Biochemist: The target is a bacterial methionine--tRNA ligase: MITIEDFQKLDIRIGTIKSAERLEDSKRLLKLTVDFGDETRTILAGISKTVEDPETLVGKQSPFLFNLEPKELAGVTSEGMMLCASSDDAPVMLSPVTEVKPGSQIS

The starting nanobody, numbered sequentially along its chain, is: DVQLVESGGGLVHPGGSLRLSCAASGRTDRVRVMGWFRQAPGKDREFVAAITRGGRVTYYADSVQGRFTISRDNDKNSVYLQMNSLKPEDTAVYYCAASRLFFFIDYADEYDYWGRGTQVTVSS

Folding the sequences together gives this model.
């Protein structure tokens, strides 16, 4: 069980995907450029096998954990984490029902 | 709260086969990915293969693609690694691992639970 103070430690924001590409050295990761309004970040997401054409992601919005410690993966620094619903065989992307401003806080 | 126990390691000649097993017990309901890593003497731990909880999606390191097959039996909470056409460079301790995340499955840091390892030696 967690407290509301524990939840308040998370900075979760809606980002708009501006670009998505497969990495040469990884068949699992997509390299996303994500717009959060005041800044753009590179975030790696483990959804490459579930996305047939990465360009279909451009313009879509998803929740991201914004205050995750940056991580070097496959020669790329990832500055956050895409939040997905977990299924037995794949992460499933989430999106707001109605478009919001990039960087909108989730609470 | 998840325990992983490997078995099936041993000594085999080049070109031979081995089948590793990993039995999972405990709080396995939140485990999303299980896989195998290996560590040869003097080297870093290296990703080998992973399989999703549903069993329909598998991942392999390039060095083992086409020779190794990962599978699972959800009734027994077990994951298997069939290793064919074994080479001396496959010699290592093989570790079973489990993760509650789908993100970076080929990175050891993303795995919460580890077995103790089983030795595989490929030698003439």
């Amino acid at each position: 069980m967690i407290t509301i103070e524990d939840f308040q430690k998370l900075d979760i924001r809606i980002g708009t995907i501006k670009s998505a590409e497969r990495l040469e050295d990884s068949k699992r990761l997509l390299k996303l450029t994500v717009d959060f309004g005041d800044e753009t970040r590179t975030i790696l997401a483990g959804i490459s096998k579930t996305v047939e054409d990465p360009e279909t992601l451009v313009g879509k919005q998803s929740p991201f954990l914004f205050n995750l410690e940056p991580k070097e993966l496959a020669g790329v620094t990832s500055e956050g984490m895409m939040l997905c619903a977990s299924s037995d065989d794949a992460p499933v992307m989430l999106s707001p029902v109605t478009e919001v401003k990039p960087g909108s806080q989730i609470s | 709260d998840v325990q992983l126990v490997e078995s099936g390691g041993g000594l085999v000649h080049p070109g031979g086969s081995l089948r590793l097993s990993c039995a999972a017990s405990g709080r396995t309901d939140r485990v999303r990915v299980m896989g195998w890593f290996r560590q040869a003497p003097g080297k870093d731990r290296e990703f080998v293969a992973a399989i999703t909880r549903g069993g329909r999606v598998t991942y392999y390191a390039d060095s083992v693609q086409g020779r190794f097959t990962i599978s699972r039996d959800n009734d027994k909470n077990s994951v298997y690694l069939q290793m064919n056409s074994l080479k001396p460079e496959d010699t290592a301790v093989y570790y079973c691992a489990a993760s509650r995340l789908f993100f970076f499955i080929d990175y050891a840091d993303e795995y919460d639970y580890w077995g103790r390892g089983t030795q595989v030696t490929v030698s003439s």

Structural biologist: All structures and outcomes here are computed, not measured by experiment.

Biochemist: Is the binder variant V57I, Y59F, F102V, D109A predicted to bind more tightly than the start?

Structural biologist: In CDR2, V57 grazes the target and Y59 lies against its R28 and K49. In CDR3, F102 covers target D89, A90 and P91, and D109 pairs with target K71. Predicted binding is weaker, with no reliable pose to explain why. The start remains the working design.

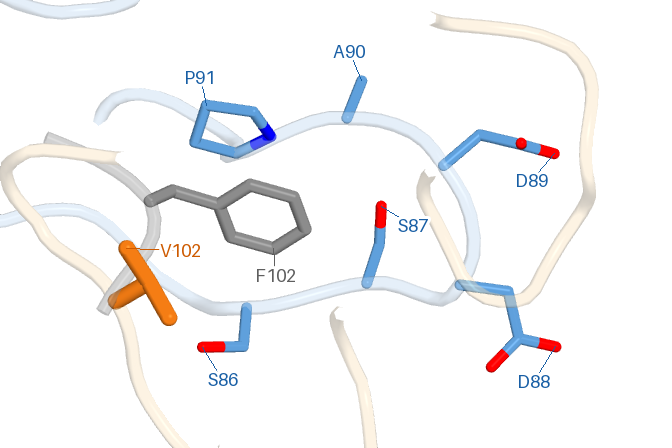
F102V near target D89, A90 and P91, with the old side chain gray, the new one orange and target residues blue. In every panel, a dashed line is a polar contact in that particular model; the description keeps to bonds found in a majority of the models.

Biochemist: Are R32L, Y59D, S99E and F103Q likely to hurt the interaction?

Structural biologist: R32, in CDR1, skims target S86 to D88, Y59 rests on target R28 and K49, and S99 has no stable contact. F103 touches target M81 and hydrogen-bonds to R28 through its backbone. The swaps are predicted to help, and all carry forward. L32 packs on target S86, E99 stays free, and Q103 keeps M81 while bonding to the M82 backbone. D59 forms salt bridges with R28 and K49, plausibly offsetting those that binder D106 and D109 lose.

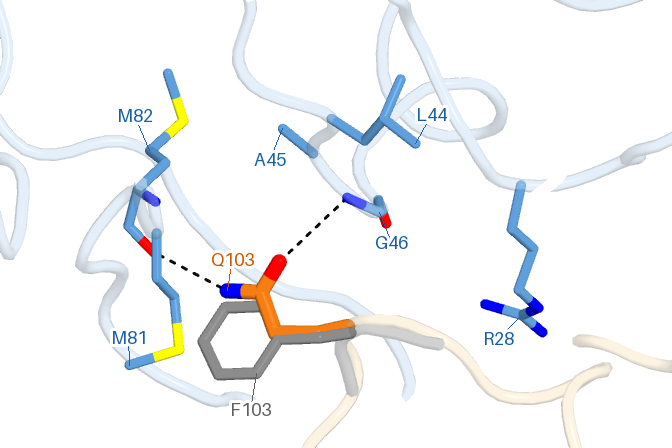
F103Q near target R28, M81 and M82.

Biochemist: Summarise what G55D, T58W and F102H do to predicted binding.

Structural biologist: The backbones of G55 and T58 bond to target D89 and K49 respectively, and F102 spreads over the target's S86 to P91 loop. The prediction is reduced binding, without a dependable pose. An aspartate beside target D89 might be repelled.

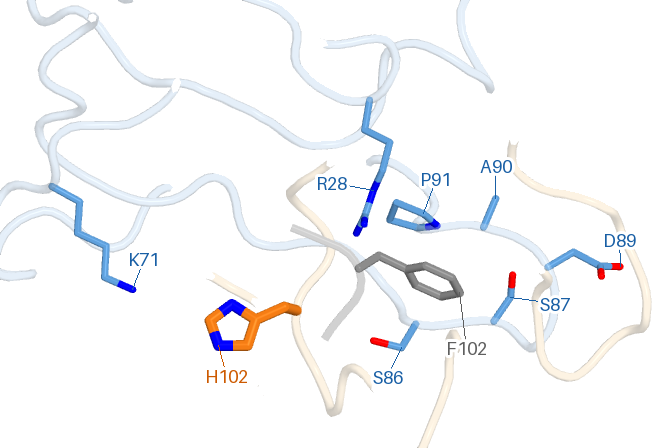
F102H near target S86, D89 and P91.

Biochemist: Assess whether T52R and I105K damage modelled binding.

Structural biologist: T52, in CDR2, hydrogen-bonds to target D89, and I105, in CDR3, leans on target R28. Modelled binding suffers badly, and no convincing pose emerges. Arginine may be too long for the threonine's niche despite its complementary charge, and lysine would face a like charge.

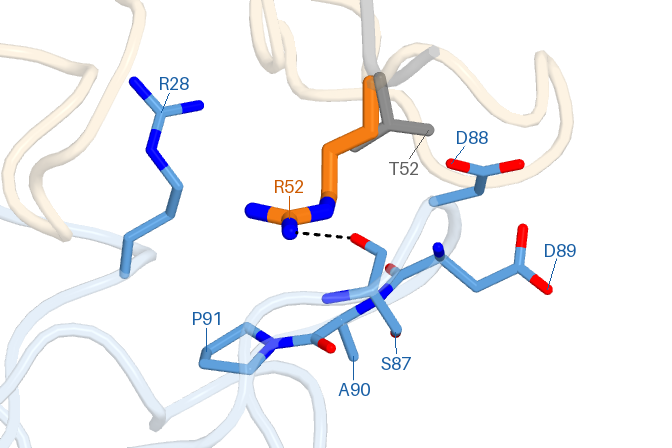
T52R near target D88 and D89.

Biochemist: Is L32H, T52Y, R53N, G55N expected to bind more tightly than the working design?

Structural biologist: L32 touches target S86, T52 and G55 bond to target D89, and R53 holds target D88 by backbone bonding and a salt bridge. Binding is predicted to be weaker. The pose is uncertain, but disturbing the grip on that acidic loop is a plausible cause.

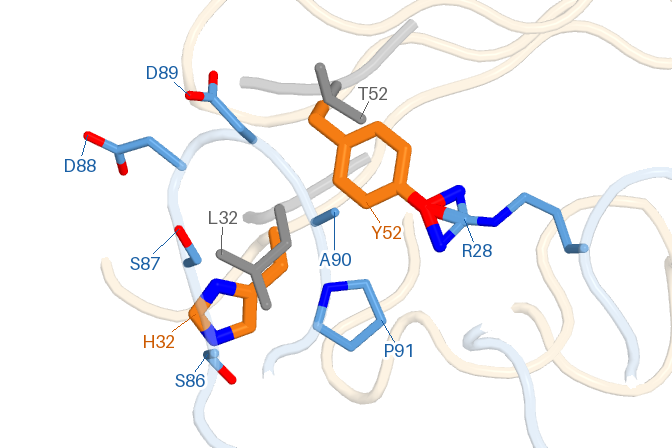
T52Y and L32H near target S86, D88 and D89.

Biochemist: Would V57R, D59Y, Q103T and I105E hurt?

Structural biologist: V57 brushes target R28, K49 and D89, D59 pairs with that arginine and lysine, Q103 meets target M81 and M82, and I105 touches R28. The swaps are predicted to hurt a great deal, leaving no trustworthy pose. Removing an acid and adding arginine beside a basic patch could be responsible.

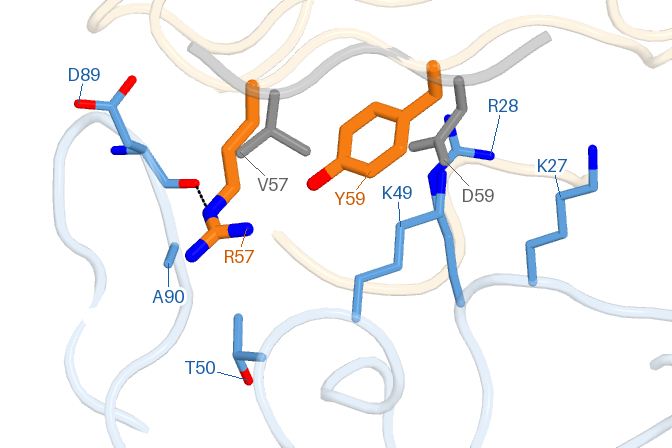
V57R and D59Y near target R28 and K49.

Biochemist: What follows from R53H, R56Y, D59N and Q103N?

Structural biologist: R53 and R56 form salt bridges with target D88 and D89, D59 does so with target R28 and K49, and Q103 reaches the target's M82 backbone. Predicted binding falls sharply. There is no firm pose, though losing so much charge pairing would be a reasonable explanation.

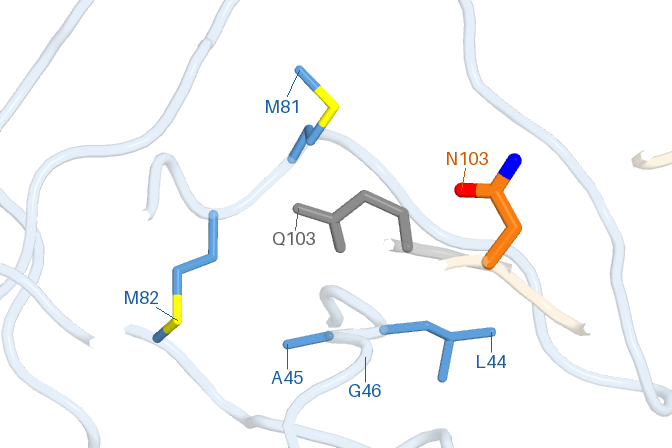
Q103N near target M81 and M82.

Biochemist: Do R53Y, D59Y and E110T damage computed binding?

Structural biologist: R53 pairs with target D88, D59 with target R28 and K49, and E110, in CDR3, with target K71. Binding suffers in the model. The tyrosines pack against the same partners without charge pairing, and T110 loses contact. Binder D106 and D109 regain their salt bridges, apparently too little compensation.

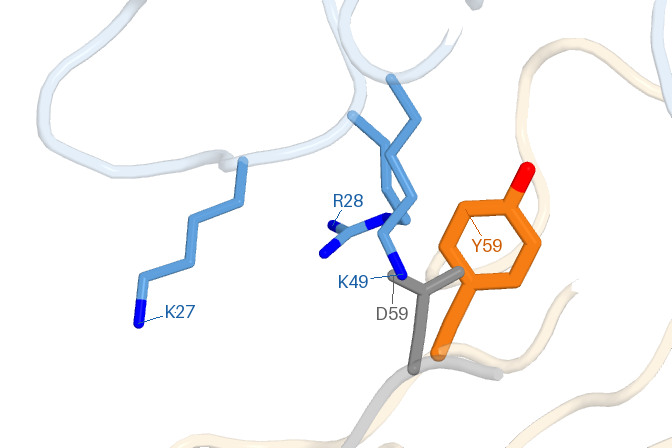
D59Y near target K27, R28 and K49.

Biochemist: Is predicted binding tighter with D59Y and Q103F?

Structural biologist: D59 bridges target R28 and K49, while Q103 contacts target M81 and M82. No, it is predicted to be weaker. The restored aromatics still pack, but the salt bridges from 59 and the bond to M82 disappear, as does binder Y60's backbone bond to target K27. So at least one of the earlier swaps at these positions seems to matter.

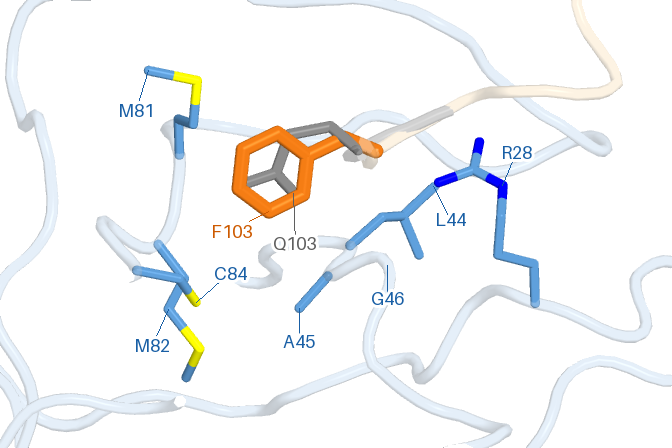
Q103F near target M81 and M82.

Biochemist: Are V57N and Y107K likely to hurt?

Structural biologist: V57 hardly touches the target, while Y107, in CDR3, packs on target L73 and bonds to the A74 backbone. Predicted binding stays about the same, so neither is kept. N57 hydrogen-bonds to target R28, K49 and the D89 backbone, while K107 only grazes target D25 and binder R56 loses its salt bridge. Gains and losses may cancel.

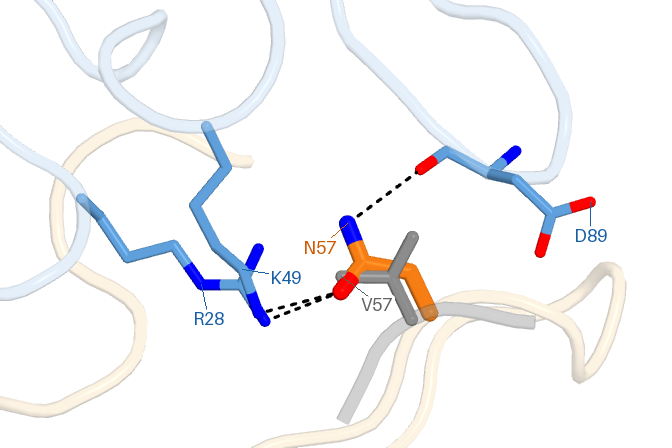
V57N near target R28, K49 and D89.

Biochemist: Summarise the effect of R56G, D59Y and Q103F.

Structural biologist: R56 holds target D89 by side chain and backbone, D59 pairs with target R28 and K49, and Q103 touches target M81 and M82. Computed binding is reduced. G56 retains only the backbone bond, and the aromatics pack without replacing the salt bridges. The last two swaps lose even without R56G, so its own cost is unclear.

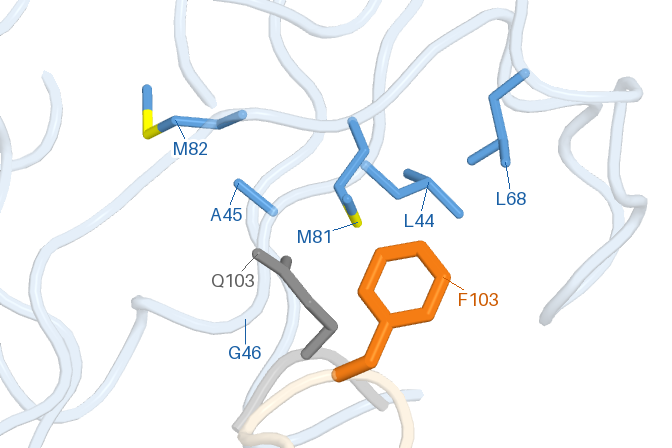
Q103F in this variant, near target G46, M81 and M82.

Biochemist: Assess whether G54F and D59S damage predicted binding.

Structural biologist: G54's backbone bonds to target D88 and D89, and D59 engages target R28 and K49. Modelled binding does suffer, and no pose is reliable. A bulky ring may crowd the close backbone approach, and serine cannot supply the charge.

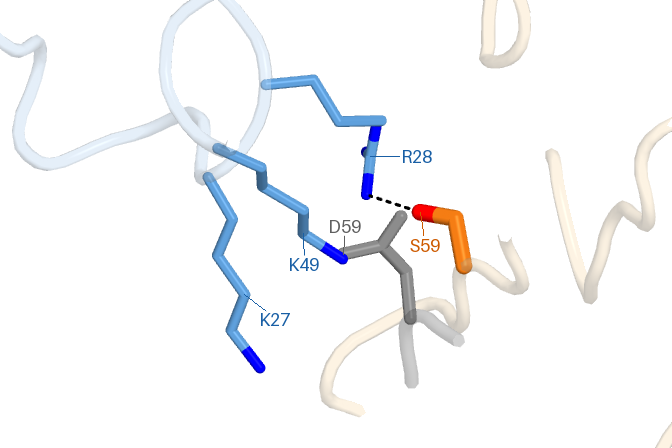
D59S near target K27, R28 and K49.

Biochemist: Is V57E, D106E, Y111L predicted to bind more tightly?

Structural biologist: V57 brushes target R28, K49 and D89, D106 skims target D25 to K27, and Y111, in CDR3, has no lasting contact. Yes, predicted binding is tighter, and this becomes the working design. E57 forms a salt bridge with K49, on a target helix, although binder R56 loses its own with D89. E106 bonds to target S26 and the K27 backbone, probably thanks to its extra reach. L111 remains out of contact.

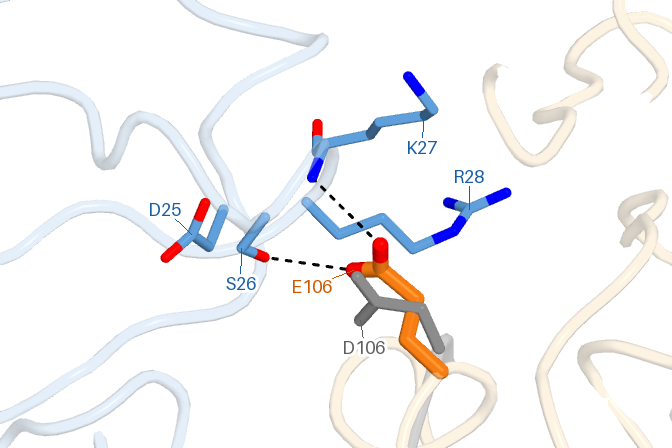
D106E near target D25, S26 and K27.

Biochemist: Would L101F and Y107F hurt the interaction?

Structural biologist: L101, in CDR3, has no steady partner, while Y107 now bonds to target S26 and packs on L29 and L73. The swaps are predicted to help, and both stay. F107 gives up the hydrogen bond and packs on L29, L73 and A74, a nonpolar patch that may suit a plain ring. F101 makes no steady contact here, so its share is unexplained.

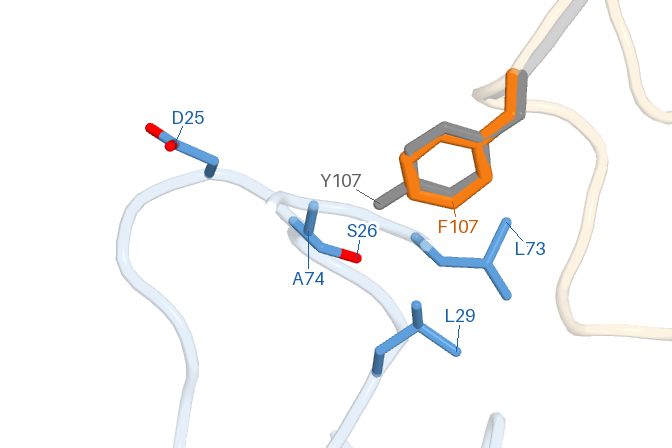
Y107F near target L29, L73 and A74.

Biochemist: What is the consequence of F102W and D109G?

Structural biologist: F102 lies on target S86, D89, A90 and P91, and D109 has no stable contact by now. Predicted binding is enhanced, and both swaps carry forward. W102 keeps that packing and adds a hydrogen bond to S86, suggesting that a large ring with a donor suits this loop. G109 stays out of contact, but could affect CDR3's shape.

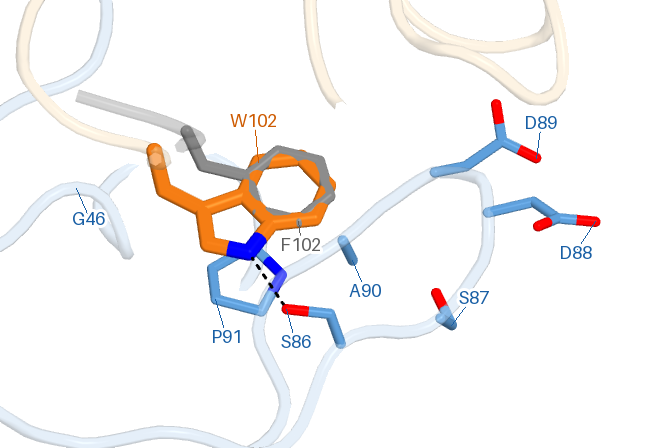
F102W near target S86, D89, A90 and P91.

Biochemist: Are G55E, D59F and F101Y expected to damage binding?

Structural biologist: G55 bonds to target D89, D59 pairs with target R28 and K49, and F101 has settled against target M81. Modelled binding suffers greatly. E55 keeps the backbone bond but brings an acid near D89, F59 packs without salt bridges, and Y101 leaves M81. Binder W102 also loses target S86. Poorer charge matching probably contributes.

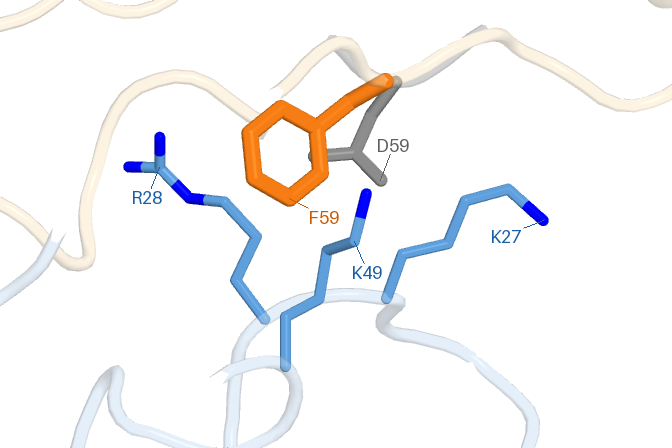
D59F near target K27, R28 and K49.

Biochemist: Is G54S, Q103E, E106D, G109D predicted to bind more tightly?

Structural biologist: G54 bonds to target D88 and D89, Q103 touches target M81, E106 bonds to target S26 and K27, and G109 is free. No, predicted binding is far weaker. E103 shifts to target L29, D106 trades its bonds for a salt bridge with target R28, and D109 touches nothing steadily. S54 still bonds to D88 and D89, but binder T52, G55 and R56 lose their hydrogen bonds to D89, which may be the main cost.

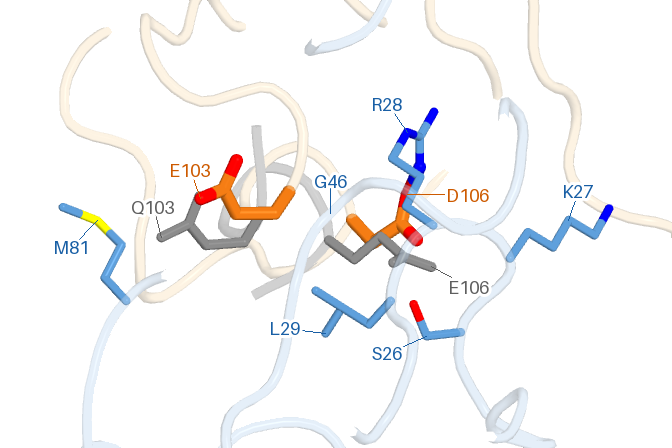
E106D and Q103E near target S26, K27, R28 and M81.

Biochemist: Which design is best overall?

Structural biologist: The variant that adds F102W and D109G, with a confidently modelled interface and far better predicted binding than the start: DVQLVESGGGLVHPGGSLRLSCAASGRTDRVLVMGWFRQAPGKDREFVAAITRGGRETDYADSVQGRFTISRDNDKNSVYLQMNSLKPEDTAVYYCAAERFWQFIEFAGELDYWGRGTQVTVSS

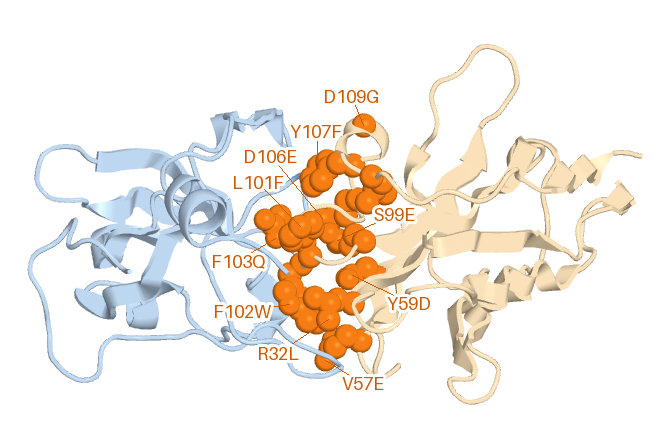
The final complex, with the target pale blue, the binder pale orange and side chains that differ from the start as orange spheres.

Biochemist: What does this target want from a binder?

Structural biologist: The predictions favor complementary charges flanked by aromatic packing, although swaps come in groups, so individual credit is inferred. The target's acidic D88 and D89 suit the binder's T52 to R56 segment, with a small hydroxyl at 52, arginine at 53 and glycines at 54 and 55, and much of that grip comes from the backbone. The target's basic K27, R28 and K49 suit binder acids at 57, 59 and 62, and its K71 pairs with binder E110.

In CDR3, the predictions favor tryptophan at 102 against the target's S86 to P91 loop, F101 and Q103 beside target M81, glutamate at 106 reaching target S26, and phenylalanines at 104 and 107 around target L73.

They argue against bulk at binder positions 52 and 54, acids at 55, and giving up D59, since every variant that replaces it fares worse. A new salt bridge alone is no guarantee: binder D106 pairs with target R28 in several variants predicted to bind less well.